Nanobody design against an Algoriphagus acyl carrier protein

Target, acyl carrier protein from Algoriphagus (possibly a single domain): MDDTVQTTKEKILETIIGILKKQKRFKDFEITGKTHLDRDLKMNAVEIAKFARGMEVSFGIQITSNTMVFLRDMESLVFYIDTQIFKKITQV

Starting nanobody, numbered sequentially along the chain: EVQLVESGGGLVQAGGSLGLSCSASGLIFSINNMGWYRQAPGKQREFVARIYNVGLIIYADTVKGRFTISRDNAKNTVYLQMNSLKPEDTAVYYCSSYTYSNKNYWGQGTLVTVSS

Computed backbone of the complex, before any changes:
């Protein structure tokens, strides 16, 4: 497999890790797709809201507080974002 | 106030290449996600490519490997480089712009005709 292949999900993960690391507390954390917002990062409500807003702006999607109740690890967020991006692309 | 203006359309032979550009005004380009759609006669407008302000790029399967989208934020311009063109690529190509706010803007379109 050559170096030019990167899936949409991999690019989304890279992007949301970058968004999260704009918050100083997380800058030096090792964050992967399996990282959990509560167990691993112990994020408070303010940190979660800031993260959600960053993702909304970056991808042009809506992420409600109810959505964030269900999506507690990085890979579940990636899957949700991928699904929402696909819906927006197919709605013409 | 918001204006998207496509250019670069024309007649090209199958197997050839053509570059499109879209100039944007009246918006904050660096926070906008930009895209290209196309509409062939008698068909619905279909997705071609999208480039997000964060650099994520998505292509329709039918153009993947042949088309390249890019943007130049300093020039408020998005580009579509089309290579290995096929007659099936014949369409009016539309530039689009959108943000989180659900406001979608469209250009007037530029015609690309690919002859066999």
């Amino acid at each position: 497999m050559d170096d030019t292949v990167q899936t949409t999900k991999e690019k989304i993960l890279e992007t949301i890790i970058g968004i999260l690391k704009k918050q100083k507390r997380f800058k030096d954390f090792e964050i992967t797709g399996k990282t959990h917002l509560d167990r691993d990062l112990k994020m408070n409500a303010v940190e979660i809201a800031k993260f959600a807003r960053g993702m909304e702006v970056s991808f042009g999607i809506q992420i409600t507080s109810n959505t964030m109740v269900f999506l507690r690890d990085m890979e579940s967020l990636v899957f949700y974002i991928d699904t929402q991006i696909f819906k927006k692309i197919t709605q013409v | 106030e918001v204006q998207l203006v496509e250019s670069g359309g024309g007649l090209v032979q199958a197997g050839g290449s053509l570059g499109l550009s879209c100039s944007a005004s009246g918006l904050i380009f660096s926070i906008n996600n930009m895209g290209w759609y196309r509409q062939a006669p008698g068909k619905q407008r279909e997705f071609v490519a999208r480039i997000y302000n964060v650099g994520l790029i998505i292509y329709a399967d039918t153009v993947k490997g042949r088309f390249t989208i890019s943007r130049d934020n300093a020039k408020n311009t998005v580009y579509l480089q089309m290579n290995s063109l096929k007659p099936e690529d014949t369409a009016v190509y539309y530039c689009s712009s959108y943000t989180y706010s659900n406001k979608n803007y469209w250009g007037q379109g530029t015609l690309v005709t690919v002859s066999s």

All structures and binding effects described here are computational predictions, and none was measured experimentally.

Mutant 1. N102D put a negative charge into the nanobody's CDR3. The starting design, which served as the first reference, could not be placed reliably on the target, so N102 had no assignable contacts. The substitution was predicted to be deleterious. The mutant's position was just as uncertain, leaving no structural explanation.

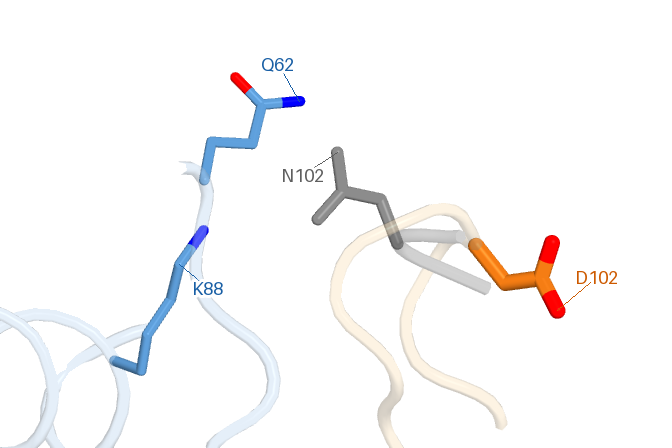
N102D near target Q62 and K88, with the old side chain in gray, the new one in orange and target residues in blue. In every panel, a dashed line is a polar contact in that particular model; the description keeps to bonds found in a majority of the models.

Mutant 2. N33L+Y52L+Y100W placed a hydrophobic residue in each of CDR1, CDR2 and CDR3, at positions with no known partners. The prediction was deleterious. No dependable binding mode emerged, and the effect could not be assigned to any one substitution.

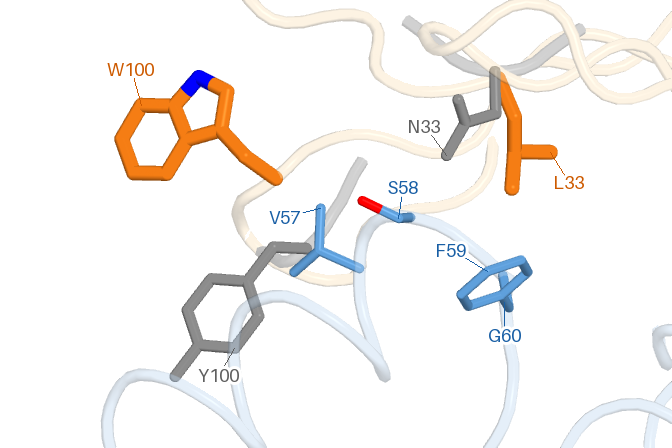
Y100W and N33L near target V57, S58, F59 and G60, with the reference overlaid on the mutant's pose.

Mutant 3. Y52L+L56P+N102G changed two CDR2 residues and one in CDR3, again without established contacts. This set was predicted to be deleterious and left the pose unresolved. Proline restricts a backbone and glycine loosens it, so loop shape may have suffered, but the models could not show this.

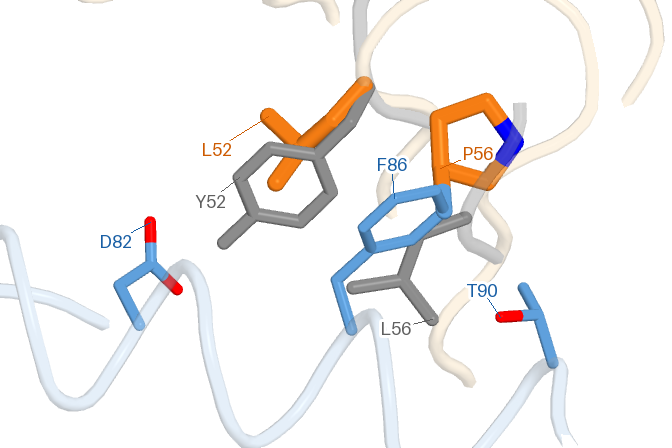
L56P and Y52L near target D82, F86 and T90, with the reference overlaid on the mutant's pose.

Mutant 4. N32S+Y52W+N53Y shortened a CDR1 side chain and enlarged two in CDR2 of the still unplaced starting design. The combination was predicted to be strongly beneficial and became the reference. A defined interface appeared, with W52 lying against target F59, I85 and I89 and hydrogen bonding to the F59 backbone. Nanobody Y53 rested on target S58, while S32 had no consistent partner. Tryptophan offers both a broad nonpolar face and an NH donor, making it a plausible anchor, although this mutant did not separate the three substitutions.

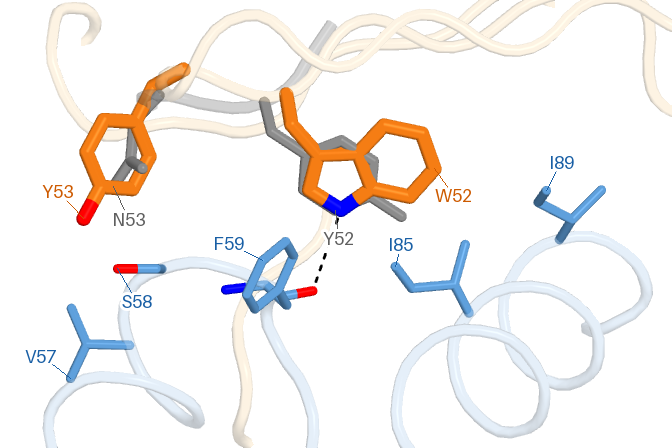
Y52W and N53Y with target V57, S58, F59, I85 and I89.

Mutant 5. W52Y+Y53D+V54S altered three consecutive CDR2 residues. W52 had held the target patch around F59, Y53 had touched target S58, and V54 had sat against target T15 and S58. A strongly deleterious effect was predicted, and the defined pose was lost. Each replacement was smaller and more polar, so the loop probably had too little nonpolar surface left to seat itself.

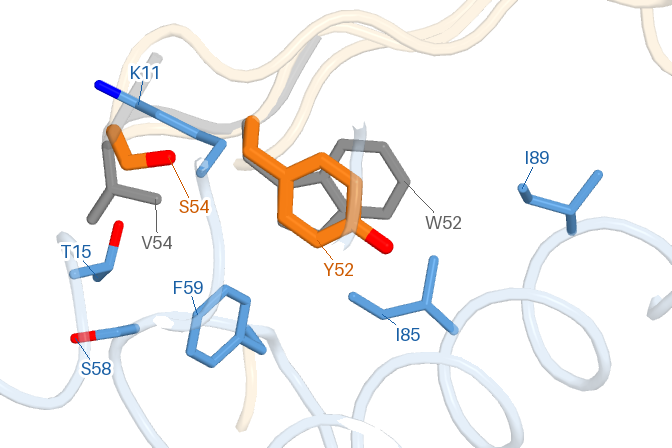
W52Y and V54S, overlaid on the reference pose, with target K11, T15, S58, F59, I85 and I89.

Mutant 6. W52F+L56D+T99Q replaced the tryptophan together with CDR2 L56, which had contacted target T8, K11 and F59, and CDR3 T99, which had only grazed target G60. The mutant was predicted to be strongly deleterious and could not be placed with confidence. Phenylalanine lacks a side-chain hydrogen bond donor, and aspartate would put a charge beside target F59. Either could have outweighed any attraction to target K11.

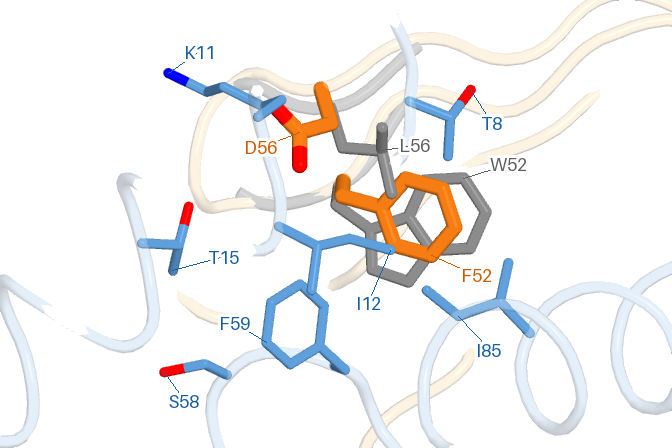
W52F and L56D, overlaid on the reference pose, with target T8, K11, I12, T15, S58, F59 and I85.

Mutant 7. Y100R exchanged a CDR3 tyrosine that had leaned on target R53 and hydrogen bonded to it. The substitution was predicted to be neutral and was not kept. The arginine formed a salt bridge with target E56 but also came close to the positive charge of target R53. The new attraction probably just offset that repulsion and the lost tyrosine contacts.

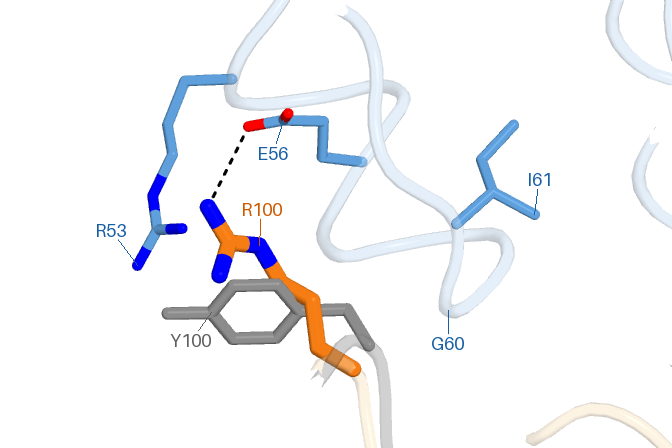
Y100R with target R53, E56, G60 and I61.

Mutant 8. V54S+I58F+Y100L changed V54, next to target T15 and S58; CDR2 I58, which had rested on target I89; and Y100, the partner of target R53. Together they were predicted to be strongly deleterious. No reliable pose remained. Less packing at position 54, a bulkier ring at 58 and a lost hydrogen bond at 100 were all possible causes.

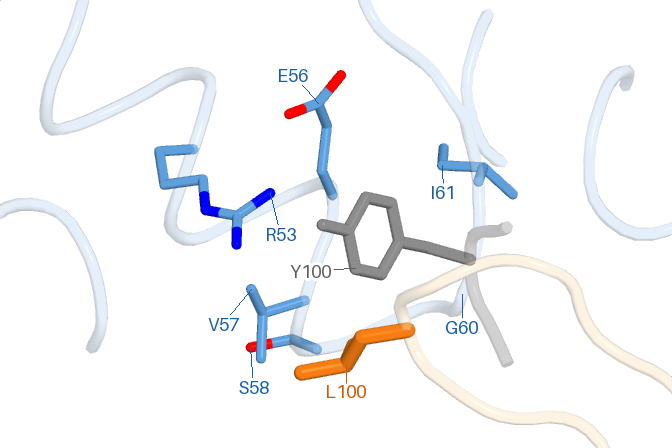
Y100L, overlaid on the reference pose, with target R53, E56, V57, S58, G60 and I61.

Mutant 9. In G55T+Y100E+N102S, the original CDR2 glycine had lightly brushed target K11, while Y100 and N102 had hydrogen bonded to target R53 and K88, respectively. The predicted effect was strongly deleterious, with no dependable placement. Glutamate might have suited target R53, but it could also have been repelled by target E56. Threonine may have strained the CDR2 loop, and serine may have been too short to reach target K88.

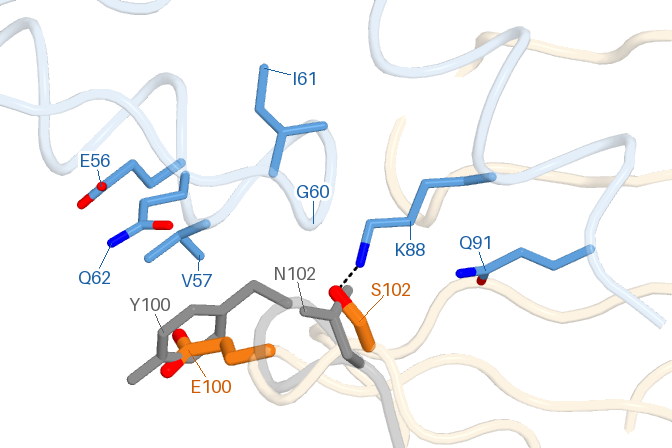
Y100E and N102S with target E56, V57, G60, I61, Q62, K88 and Q91.

Mutant 10. I58W enlarged the CDR2 isoleucine that had contacted target I89. On its own, this substitution was predicted to be strongly deleterious, and the binding mode became uncertain. The site probably had room for a compact aliphatic side chain but not an indole, which would also fit the result for the mutant containing I58F.

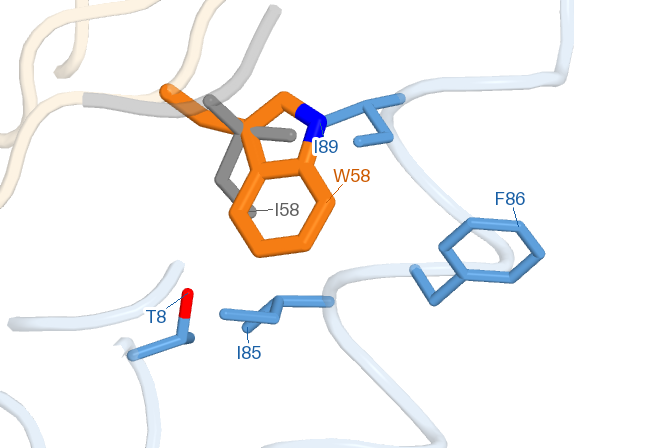
I58W with target T8, I85, F86 and I89.

Mutant 11. Y53N restored the starting CDR2 asparagine in place of a tyrosine that had rested on target S58. The reversion was predicted to be beneficial and became the reference. N53 kept that contact and added hydrogen bonds to the backbone of target V57 and S58. Nanobody I31 and Y100 gained contact with target V57, and N33 bonded to the target F59 backbone, while L56 lost contact with target T8. The small amide apparently let the loops settle closer to this helix end. The gain in mutant 4 therefore had not required N53Y.

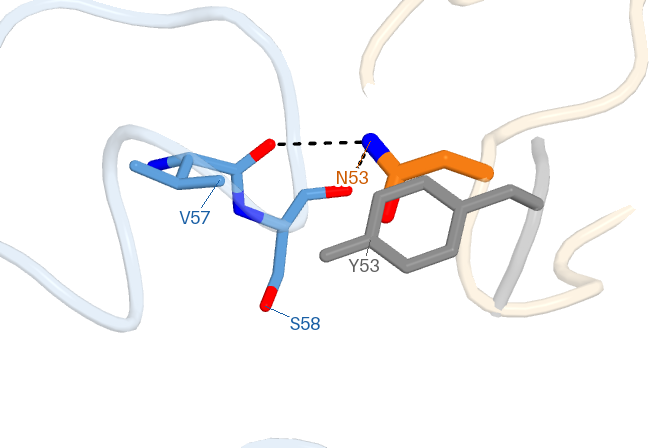
Y53N with target V57 and S58.

Mutant 12. G55A+Y98N+Y100F altered the glycine beside target K11 and two CDR3 tyrosines. Y98 had lain against target K88, and Y100 had touched target R53, V57 and G60, hydrogen bonding to R53. The set was predicted to be deleterious. A55 still skimmed target K11 and N98 still reached target K88, but F100 retained only the packing against target R53 and V57. Loss of the tyrosine hydroxyl was a plausible cause, though it was not tested alone.

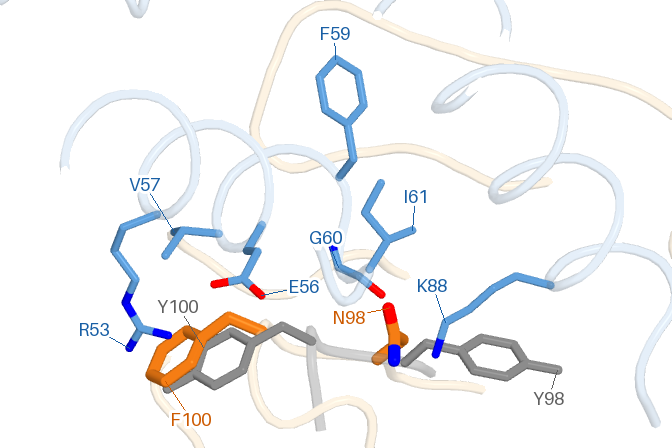
Y100F and Y98N with target R53, E56, V57, F59, G60, I61 and K88.

Mutant 13. R50L+W52V+Y98L put aliphatic residues in place of CDR2 R50, which had no stable partner, W52 on the target F59 patch, and Y98 beside target K88. The outcome was predicted to be strongly deleterious. V52 touched only target F59, without the hydrogen bond. L50 barely reached target I85 and I89, and L98 made only slight contact with target K88. Nanobody T99 gained a backbone hydrogen bond to target K88, and Y100 shifted from target V57 to I61. These adjustments apparently could not replace the larger rings.

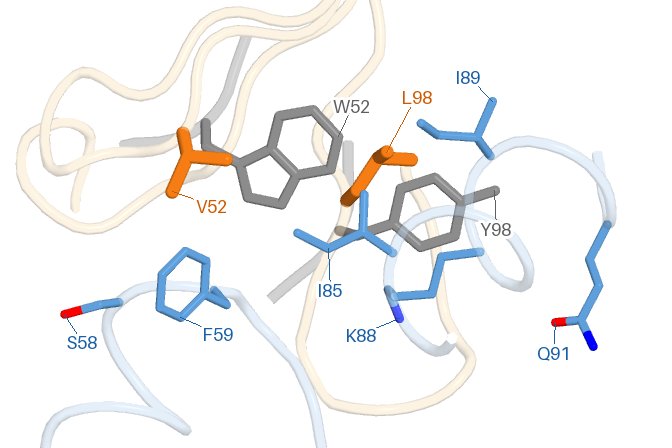
W52V and Y98L with target S58, F59, I85, K88, I89 and Q91.

Mutant 14. W52L changed only the tryptophan that had spanned target F59, I85 and I89 and bonded to the F59 backbone. Leucine was predicted to be deleterious. It kept the packing against target F59 but lost the other interactions, although nanobody R50 now contacted target I89. This isolated the contribution of W52 and suggested that its reach, its NH donor or both mattered beyond simple hydrophobicity.

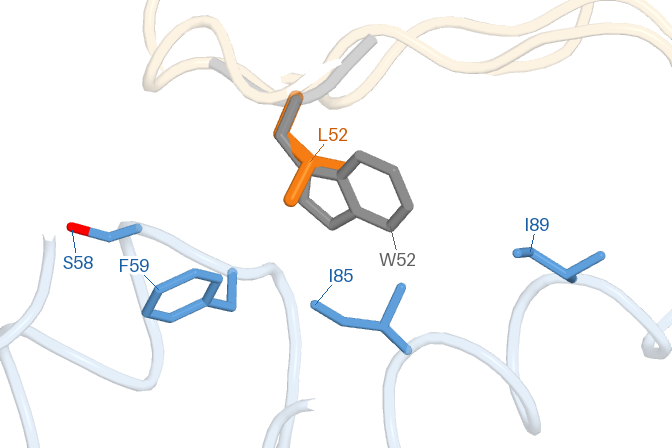
W52L with target S58, F59, I85 and I89.

Mutant 15. N33Y+Y98N+T99D replaced CDR1 N33, which had bonded to the target F59 backbone, Y98 against target K88, and T99, in marginal contact with target G60. This combination was predicted to be beneficial and was carried forward as the reference. The new side chains did little directly: Y33 brushed target F59, G60 and K88, N98 brushed target G60, and D99 had no steady partner. Elsewhere, S32 gained a hydrogen bond to the target V57 backbone as N53 lost its own, and L56 regained target T8. Nanobody I31 parted from target V57, and W52 from target I89. The contacts did not clearly explain the gain, and Y98N had also appeared in the less favorable mutant 12.

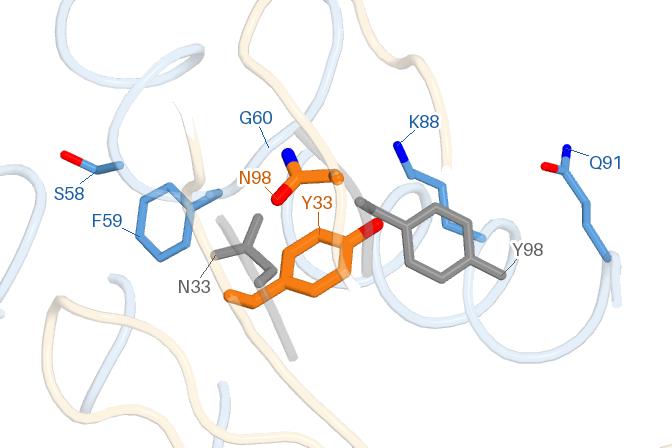
N33Y and Y98N with target S58, F59, G60, K88 and Q91.

Mutant 16. S32N+W52Y+Y100L changed S32 and W52, which had bonded to the backbone of target V57 and F59, respectively, and Y100, whose remaining partner was target V57. W52 had also covered target F59 and I85. The prediction was strongly deleterious. N32 only skimmed target V57, S58 and G60, Y52 touched target F59 alone, and L100 stayed against target V57. Losing both backbone hydrogen bonds and the target I85 contact was the likeliest explanation.

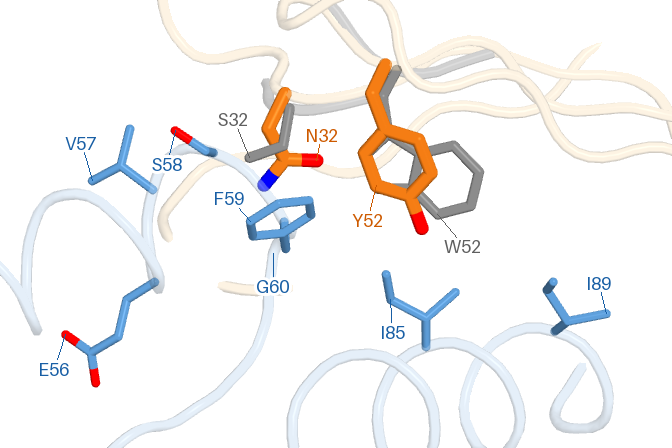
W52Y and S32N with target E56, V57, S58, F59, G60, I85 and I89.

Mutant 17. Y33L+L56K+Y100W replaced Y33, lightly touching target F59, G60 and K88; L56, set against target T8, K11 and F59; and Y100, on target V57. The mutant was predicted to be strongly deleterious and had no trustworthy pose. Lysine would have brought a like charge near target K11 and disturbed the packing on F59, although the other substitutions may have contributed.

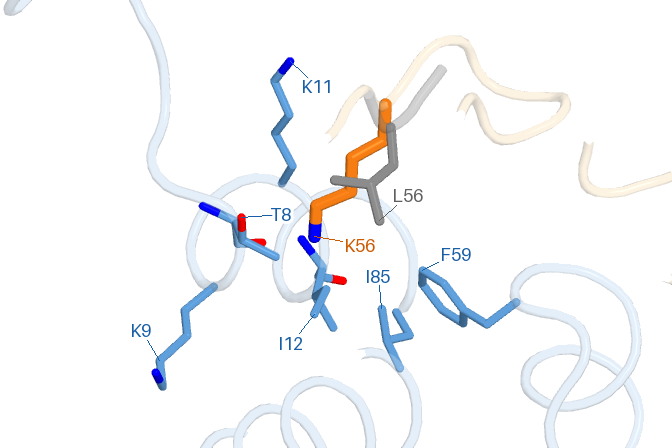
L56K, overlaid on the reference pose, with target T8, K9, K11, I12, F59 and I85.

The best design overall was mutant 15, which differed from the start by N32S+N33Y+Y52W+Y98N+T99D. It was predicted to be a large improvement, with an interface modelled at moderate confidence.

Its sequence: EVQLVESGGGLVQAGGSLGLSCSASGLIFSISYMGWYRQAPGKQREFVARIWNVGLIIYADTVKGRFTISRDNAKNTVYLQMNSLKPEDTAVYYCSSNDYSNKNYWGQGTLVTVSS

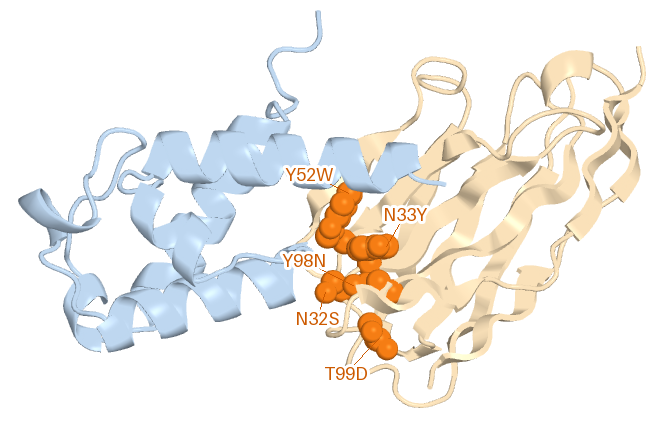
The whole final complex, with the target in pale blue, the nanobody in pale orange and side chains that differ from the start as orange spheres.

The predictions favored a binder that covered the nonpolar surface around target F59, I85 and I89 and hydrogen bonded to the backbone at target V57 and F59. Tryptophan at nanobody position 52 did both jobs, and every mutant that replaced it fared worse. Its CDR2 neighbors were best left compact and aliphatic: V54 on target T15 and S58, L56 on target T8, K11 and F59, and I58 on target I89. Near target V57 and S58, small polar residues were favored, with asparagine preferred to tyrosine at position 53 and serine at 32 supplying a backbone bond.

In CDR3, Y100 lay against target V57 and N102 against target Q62. No replacement improved on Y100, though arginine was tolerated in an earlier reference. The framework also contributed, without being varied: Y37 bonded to the target I89 backbone, F47 contacted I89, and Y37, R45 and W106 surrounded target V92.

The clearest changes to avoid, on these predictions, were shrinking nanobody W52 and putting a bulky ring at position 58. Either charge at 56 and serine at 54 also looked unfavorable, but were seen only alongside other substitutions.